A surface built mostly from β-strands poses two chemical problems at once: its exposed backbone needs hydrogen-bond partners, and its nonpolar side chains need cover that does not strand nearby charges. Such a site was presented here by a CN hydrolase domain-containing protein from Chytridiomycetes, possibly just one domain of it, and the binder was a 66-residue minibinder. All structures and outcomes were computed, so every verdict on binding is a prediction from a modeled interface and not a measurement.

Target sequence: MAALVGARNFRLALVQLLVTASKETNLQNARRKILEASQNGANVVVLPECFNSPYGTKYFPEYAEKVPGGPSTTALSRMAQDANVWLIGGSIPELSVTDTTKYYNTCTIYSPTGELAATHRKL

Starting binder: MKKYNLKDVDETIDLKNGDKLSIDKYEDSVEVTLYDEDDEDGDKVVISIKDDDDDSIIIDVTIYES

Modelled complex:
């Protein structure tokens, strides 16, 4: 069977992750799954809500980070770039830069070049 | 139409003829749409990121089949 010239189909990977108390471990596990999905032909990858930290707003003070430019968004940008995929980065706790008593639950979306293409922030 | 809850799914979805991706930002959501520019009645996938109760967001994946 001949492949159609010029057609590029999407393969979307929906990733499940077991979240731990270690942000570094959670990021490493996400990276592994994203690269595996890309090796299996995915060009769009979706991560789950709150993938980098334990679930619940009681954990936000401990785990919240700057978005963009914090450790998780820096890592997600690199993962999208290295895997050459569109990455819907699930969500992470975000610290407000204008009011350090405020936190957001924030989804970031990256292009295959690692550029931040969109952000959705839940107060 | 087929919809996925990301909490319980480790899944791969092929969009047979899709070659375009669009991102649309709305007041309370973001939508990423995978579609075939040449067949607007064809299959498409919509990834919706929207507010849920209190401190949550929902990430829904909906597959529209022709």
């Amino acid at each position: 069977m001949a492949a159609l010239v010029g057609a590029r189909n999407f393969r979307l990977a929906l990733v499940q992750l077991l979240v731990t108390a270690s942000k570094e471990t959670n990021l490493q596990n996400a990276r592994r799954k994203i690269l595996e999905a890309s090796q299996n032909g995915a060009n769009v990858v979706v991560l789950p809500e709150c993938f980098n930290s334990p679930y619940g707003t009681k954990y936000f003070p401990e785990y919240a980070e700057k978005v963009p430019g914090g450790p998780s968004t820096t890592a997600l940008s690199r993962m999208a770039q290295d895997a050459n995929v569109w990455l819907i980065g699930g969500s992470i706790p975000e610290l407000s830069v204008t009011d350090t008593t405020k936190y957001y639950n924030t989804c970031t979306i990256y292009s295959p070049t690692g550029e931040l293409a969109a952000t959705h922030r839940k107060l | 139409m087929k919809k996925y809850n990301l909490k319980d799914v480790d899944e791969t979805i092929d969009l047979k003829n899709g070659d375009k991706l669009s991102i649309d930002k709305y007041e309370d959501s973001v939508e990423v749409t995978l579609y075939d520019e040449d067949d607007e009645d064809g299959d498409k996938v919509v990834i919706s990121i929207k507010d849920d109760d209190d401190d949550s967001i929902i990430i829904d994946v909906t597959i529209y089949e022709s």

In the starting model, binder Glu11, Ile13 and Leu15, on its second strand, paired backbone to backbone with target Leu14, Leu12 and Phe10. Binder Asp10 and Asp14 formed salt bridges with target Lys33 and Arg11, while the later strands covered a nonpolar patch and reached target His120 and Lys122. This design was the first incumbent, the best so far, on which each candidate was built and against which it was judged.

The first candidate combined Leu21Asp with Ile57Thr and ranked far worse. Binder Leu21, on the third strand, had rested against target Phe10 and Trp86. Ile57, on the sixth, had lain against target Ser91 and Lys122, with a backbone hydrogen bond to Glu49. The candidate had no reliable pose. A carboxylate beside aromatic rings and a smaller, polar residue at 57 could each have cost nonpolar burial.

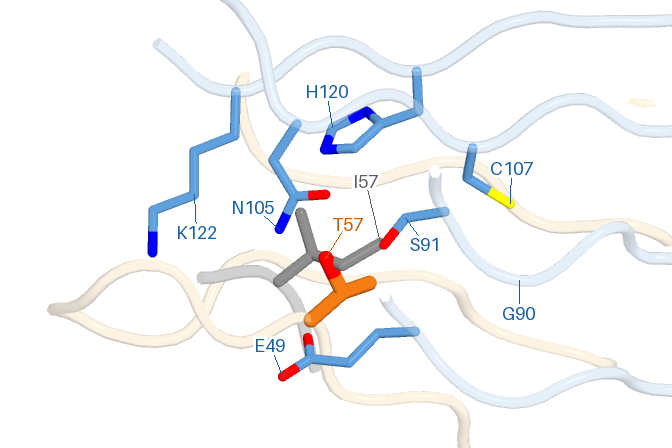
Ile57Thr near target Glu49, Ser91 and Lys122, with the old side chain gray, the new one orange and target residues blue. Only one of the repeated predictions is pictured each time, with dashes for its possible hydrogen bonds; only those that persist from model to model count as bonds in the text.

Asp19Arg with Ile47Lys made predicted binding far weaker. Binder Asp19, on the third strand, had only grazed target Arg8 and Phe10, whereas Ile47, on the fifth, had packed against Leu12. The complex could not be modeled with confidence. Burying lysine against leucine was a plausible cause, though placing one arginine near another may also have contributed.

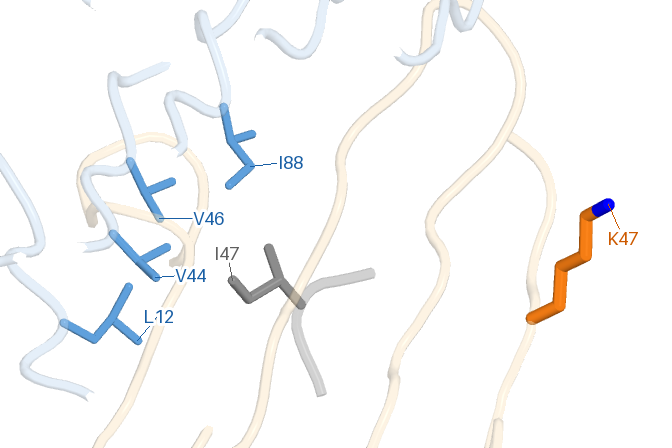
Ile47Lys, laid onto the earlier pose, with target Leu12, Val44, Val46 and Ile88.

Asp28Thr left the ranking about where it was. Both side chains at this binder loop position only brushed target His120, suggesting that the charge mattered little. Binder Leu21 lost its contact with target Phe10 at no evident cost.

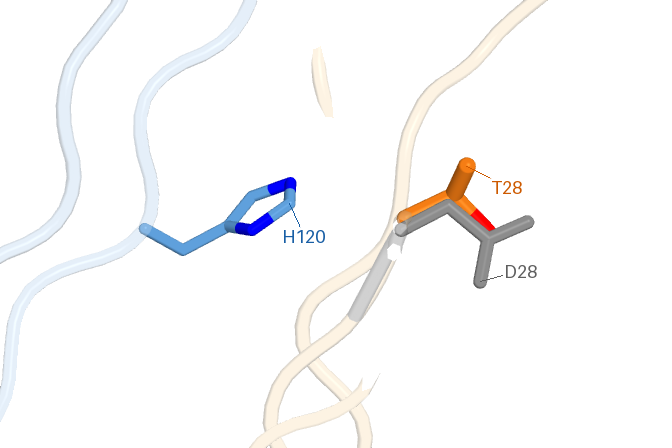
Asp28Thr beside target His120.

Asp19Asn together with Ile57Leu ranked better and became the incumbent. Binder Asn19 remained peripheral, skimming target Val5 and Gly6 as well as Arg8 and Phe10. Leu57 kept the backbone bond to target Glu49 and the packing on Lys122, but leaned on Asn105 instead of Ser91. Elsewhere, binder Asp10 gained packing on target Gln16 and Ile47 on Val46, while Ile49 lost its packing on His120. Leucine, branching farther from the backbone, may have fitted better, but neither mutation was tested alone.

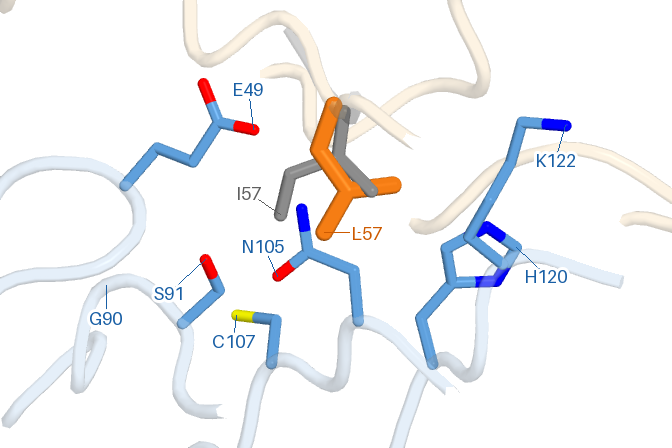
Ile57Leu among target Glu49, Ser91, Asn105 and Lys122.

Asp52Lys had essentially no predicted effect. This binder loop residue hardly reached target Lys122 before or after, which probably explained why reversing its charge was tolerated.

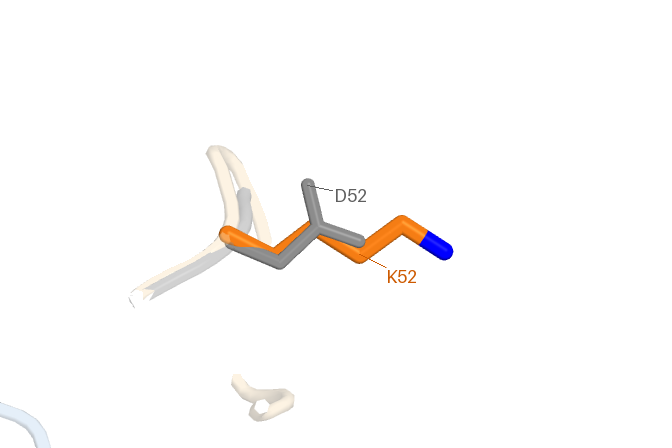
Asp52Lys, with no target residue close enough to draw.

The predicted effect of Glu37Asp was negative. Neither side chain in this binder loop held a steady contact with the target. Binder Gly18 even gained a backbone bond to target Phe10, and Leu21 regained its packing there, so the contacts did not explain the loss.

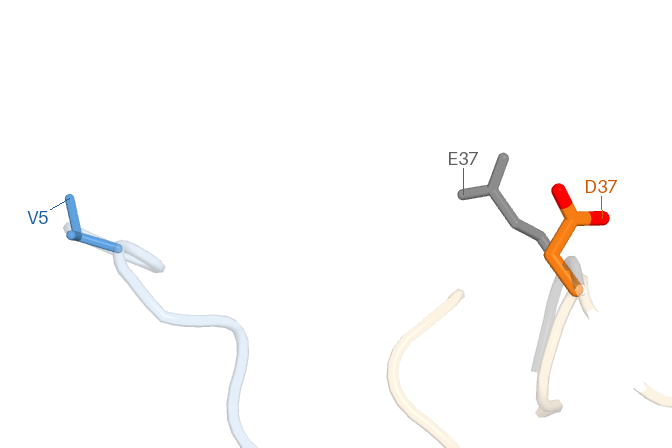
Glu37Asp with target Val5.

When Tyr35Glu accompanied Asp52Lys, the candidate ranked worse. Binder Tyr35, on the fourth strand, had lightly touched target Phe10. Glutamate made no lasting contact, and binder Ile47 lost its packing on target Ile88. Lys52 again only grazed target Lys122. Because Asp52Lys alone had been neutral, Tyr35Glu was the likelier cause, perhaps because the ring had supported the binder's sheet.

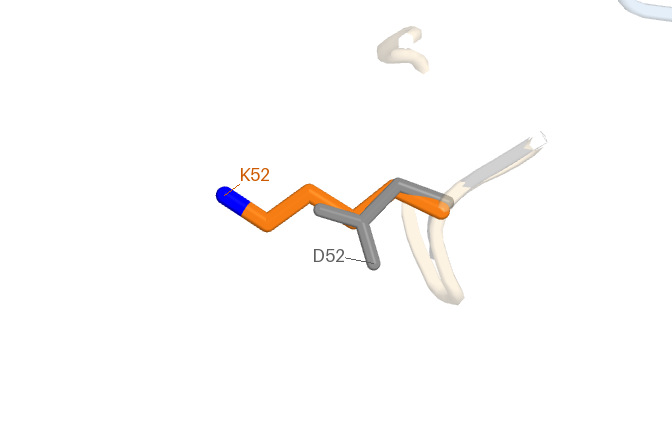
Asp52Lys, with no target residue near enough to be shown.

Predicted binding was weaker with Asp10His and Val32Met. At binder loop position 10, histidine gave up both the salt bridge to target Lys33 and the packing on Gln16. On the fourth strand, Met32 pressed against target Ile88 and Ile109, which valine had scarcely reached. The pose shifted: binder Tyr4 and Leu6 left target Leu14, with Tyr4 moving to Glu115 and Ala117 and Leu6 to Leu116. The lost charge, the added bulk or both could have displaced the binder.

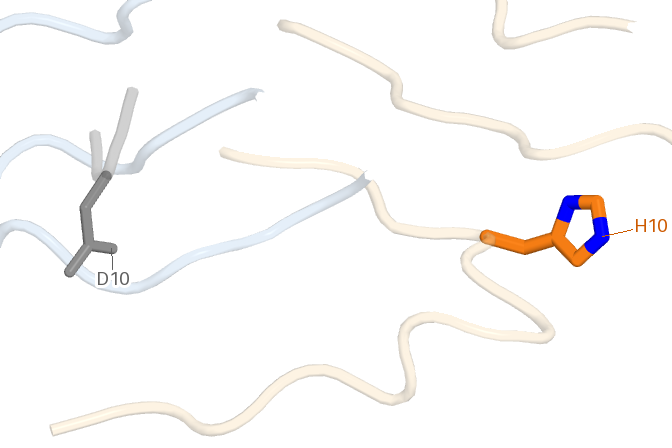
Asp10His, with the old binder laid onto the new pose and no target residue close enough to draw.

Asp10Glu had a positive predicted effect and was carried forward, joining Asn19 and Leu57 in the incumbent. Binder Glu10 made the same contacts as aspartate, packing on target Gln16 and pairing with Lys33. Its extra methylene may have let the carboxylate reach that helix lysine with less strain, though no new contact confirmed this.

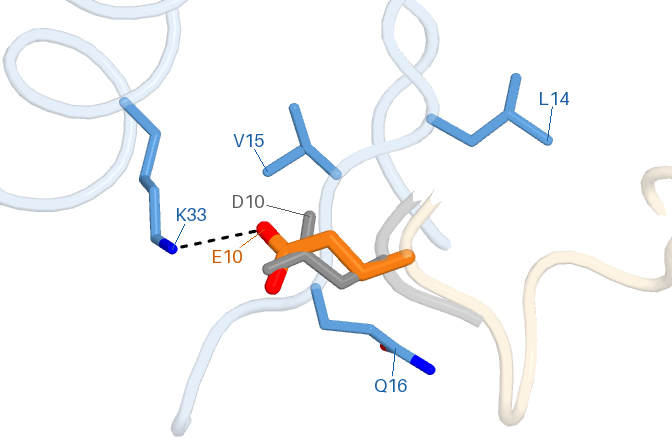
Asp10Glu with target Leu14, Val15, Gln16 and Lys33.

Asp52Gly ranked worse. The position stayed at the fringe of target Lys122, but distant contacts rearranged. Binder Leu15 lost its packing on target Phe10 and Leu34 on Leu12, while Ile13 gained packing on Leu12, and Gly18 and Asp28 gained backbone bonds to Phe10 and His120. Since lysine had been tolerated here, added loop flexibility was a likelier explanation than lost charge.

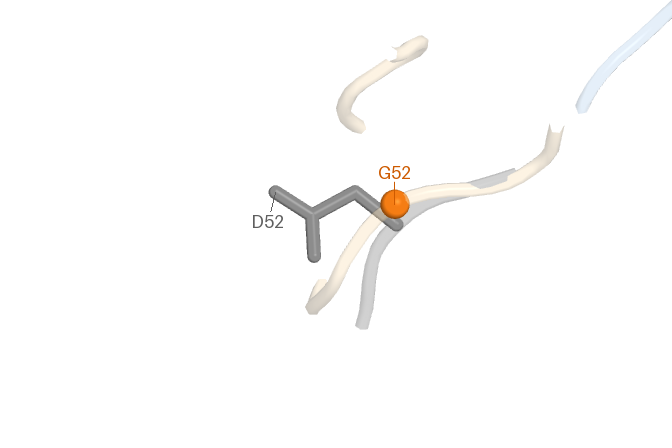
Asp52Gly, with no target residue within drawing distance.

Asp28Glu made no appreciable difference to predicted binding. Like aspartate and threonine, glutamate made only glancing contact with target His120, consistent with a permissive spot on the binder's rim.

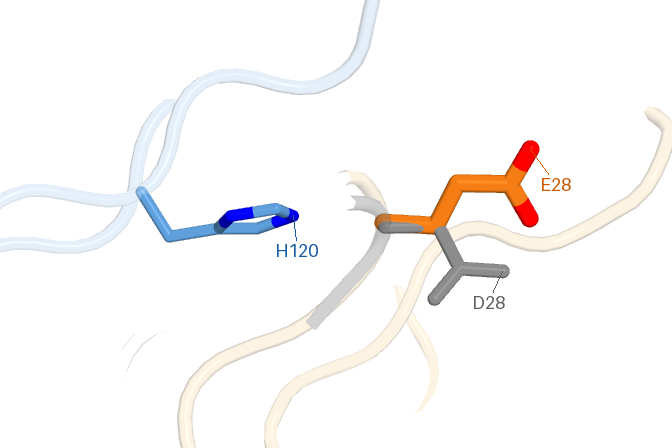
Asp28Glu next to target His120.

The pairing of Leu15Phe and Ile23Ala ranked far worse. Binder Phe15 preserved the backbone bond and packing with target Phe10. On the third strand, Ile23 had been in light contact with target Trp86, Ile109, Ala117 and Ala118, and alanine reached only the last. Binder Leu34 and Ile47 both came off target Leu12, and Ile47 off Val46 too, although Ile13 and Val61 moved onto Leu12. A bulky ring, a cavity or both may have disturbed the nonpolar layer.

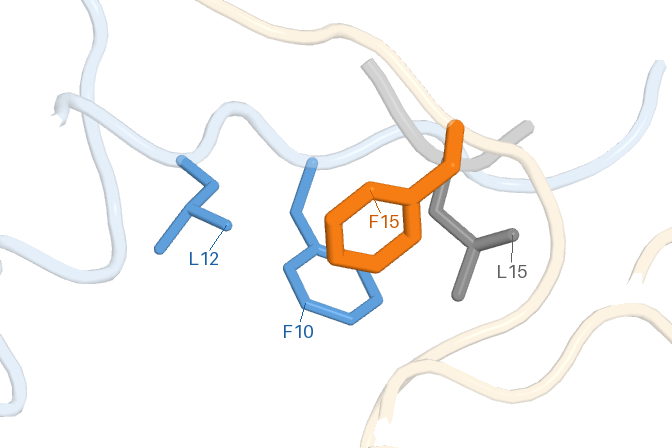
Leu15Phe with target Phe10 and Leu12.

Ser29Asn plus Asp51Trp had a strongly negative predicted effect. Binder Ser29, on the fourth strand, had just brushed target His120, while Asp51, on the fifth, had hydrogen-bonded to it and packed on Lys122. No dependable pose emerged. Replacing a small acid with a large indole seemed the more disruptive change, but the two were not separated.

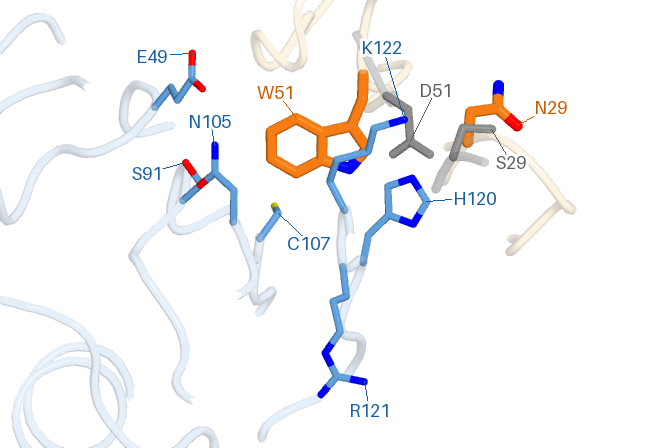
Asp51Trp and Ser29Asn, with target residues including Glu49, His120, Arg121 and Lys122.

With Glu11Tyr, predicted binding became far weaker. Binder Tyr11 retained the backbone pairing and packing with target Leu14, and Asp54 gained a backbone bond to target Lys122. Nothing in these contacts accounted for so large a drop.

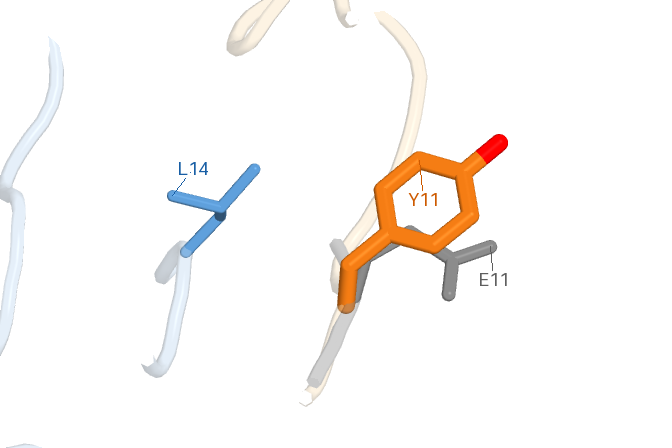
Glu11Tyr beside target Leu14.

Leu57His ranked far worse. Binder His57 formed a hydrogen bond to the backbone of target Asn105, but gave up leucine's backbone bond to Glu49 and its packing on Asn105 and Lys122. The site apparently preferred an aliphatic side chain to a polar ring, a reading also consistent with the earlier threonine candidate.

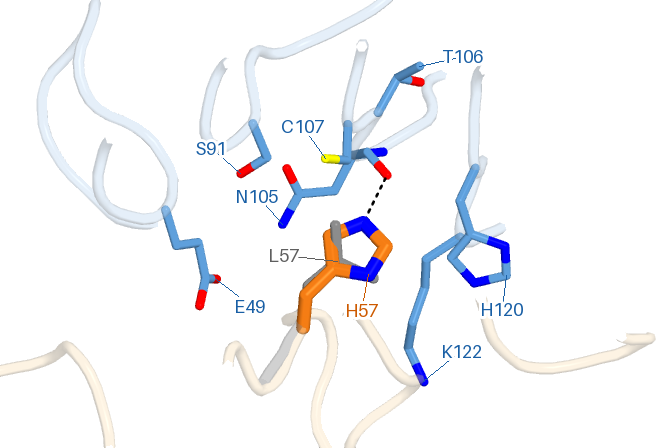
Leu57His among target Glu49, Ser91, Asn105, His120 and Lys122.

Lys7Gln was about neutral in the ranking. In the incumbent, this binder loop lysine had only faint contact with target Gln16, so glutamine, which made no steady contact, probably had little to lose.

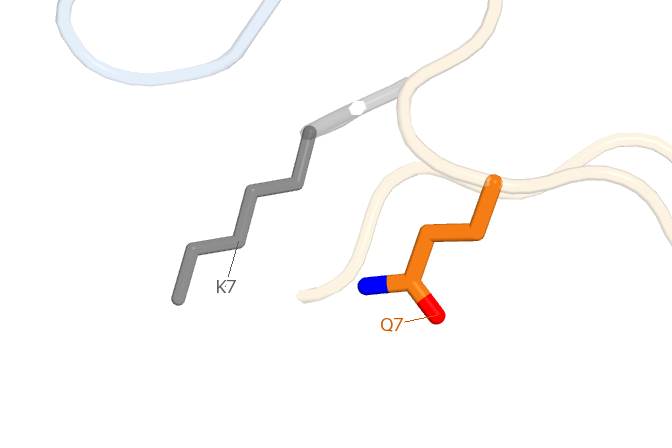
Lys7Gln, with the old binder laid onto the new pose and no target residue near enough to draw.

The predicted effect of Thr12Glu was strongly negative. On the binder's pairing strand, glutamate kept threonine's packing on target Arg11 and added both a salt bridge to it and packing on Ala13. Meanwhile, binder Ile13 gained packing on target Leu12 and Leu34 lost it, as in two earlier candidates that ranked lower. Losing a β-branched residue that favors strands may have outweighed the new ion pair, especially as binder Asp14 already engaged Arg11.

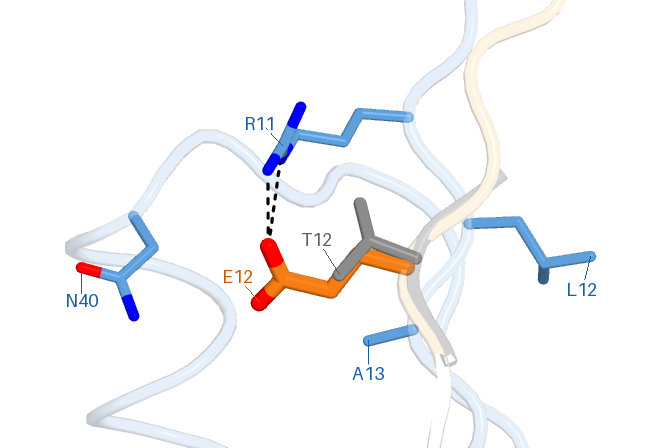
Thr12Glu with target Arg11, Leu12, Ala13 and Asn40.

The best design overall carried Asp10Glu, Asp19Asn and Ile57Leu. It ranked far better than the start, and its interface was modeled with confidence.

Final binder: MKKYNLKDVEETIDLKNGNKLSIDKYEDSVEVTLYDEDDEDGDKVVISIKDDDDDSLIIDVTIYES

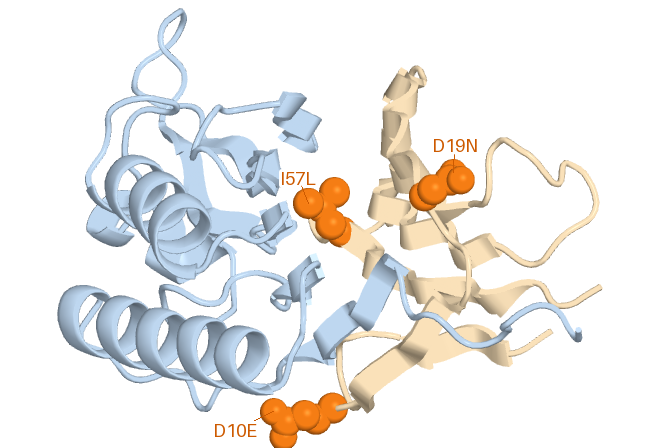
The whole final complex, with the target pale blue, the binder pale orange and the side chains that differ from the start as orange spheres.

For this target, the predictions favored a binder strand paired with target Phe10, Leu12 and Leu14, retaining binder Glu11, Thr12, Ile13 and Leu15. Acids flanked it, with binder Glu10 preferred to aspartate opposite target Lys33, and Asp14 facing Arg11. The best model covered the nonpolar patch of target Phe10, Leu12, Val46, Trp86, Ile88 and Cys107 with aliphatic side chains at binder positions 21, 34, 47 and 49. Near target His120 and Lys122, it used a small hydrogen-bonding acid at 51 and an aliphatic residue at 57, where leucine had arrived alongside Asn19.

Binder positions 7, 28 and 52 tolerated the polar replacements tried. The predictions argued against tyrosine at 11, glutamate at 12, aspartate at 37, glycine at 52 and histidine at 57. On the less certain evidence of paired mutations, they also discouraged charges at 21, 35 and 47, added bulk at 15, 32 and 51, and trimming Ile23. An extra hydrogen bond or salt bridge was not enough to improve a design when existing packing was lost.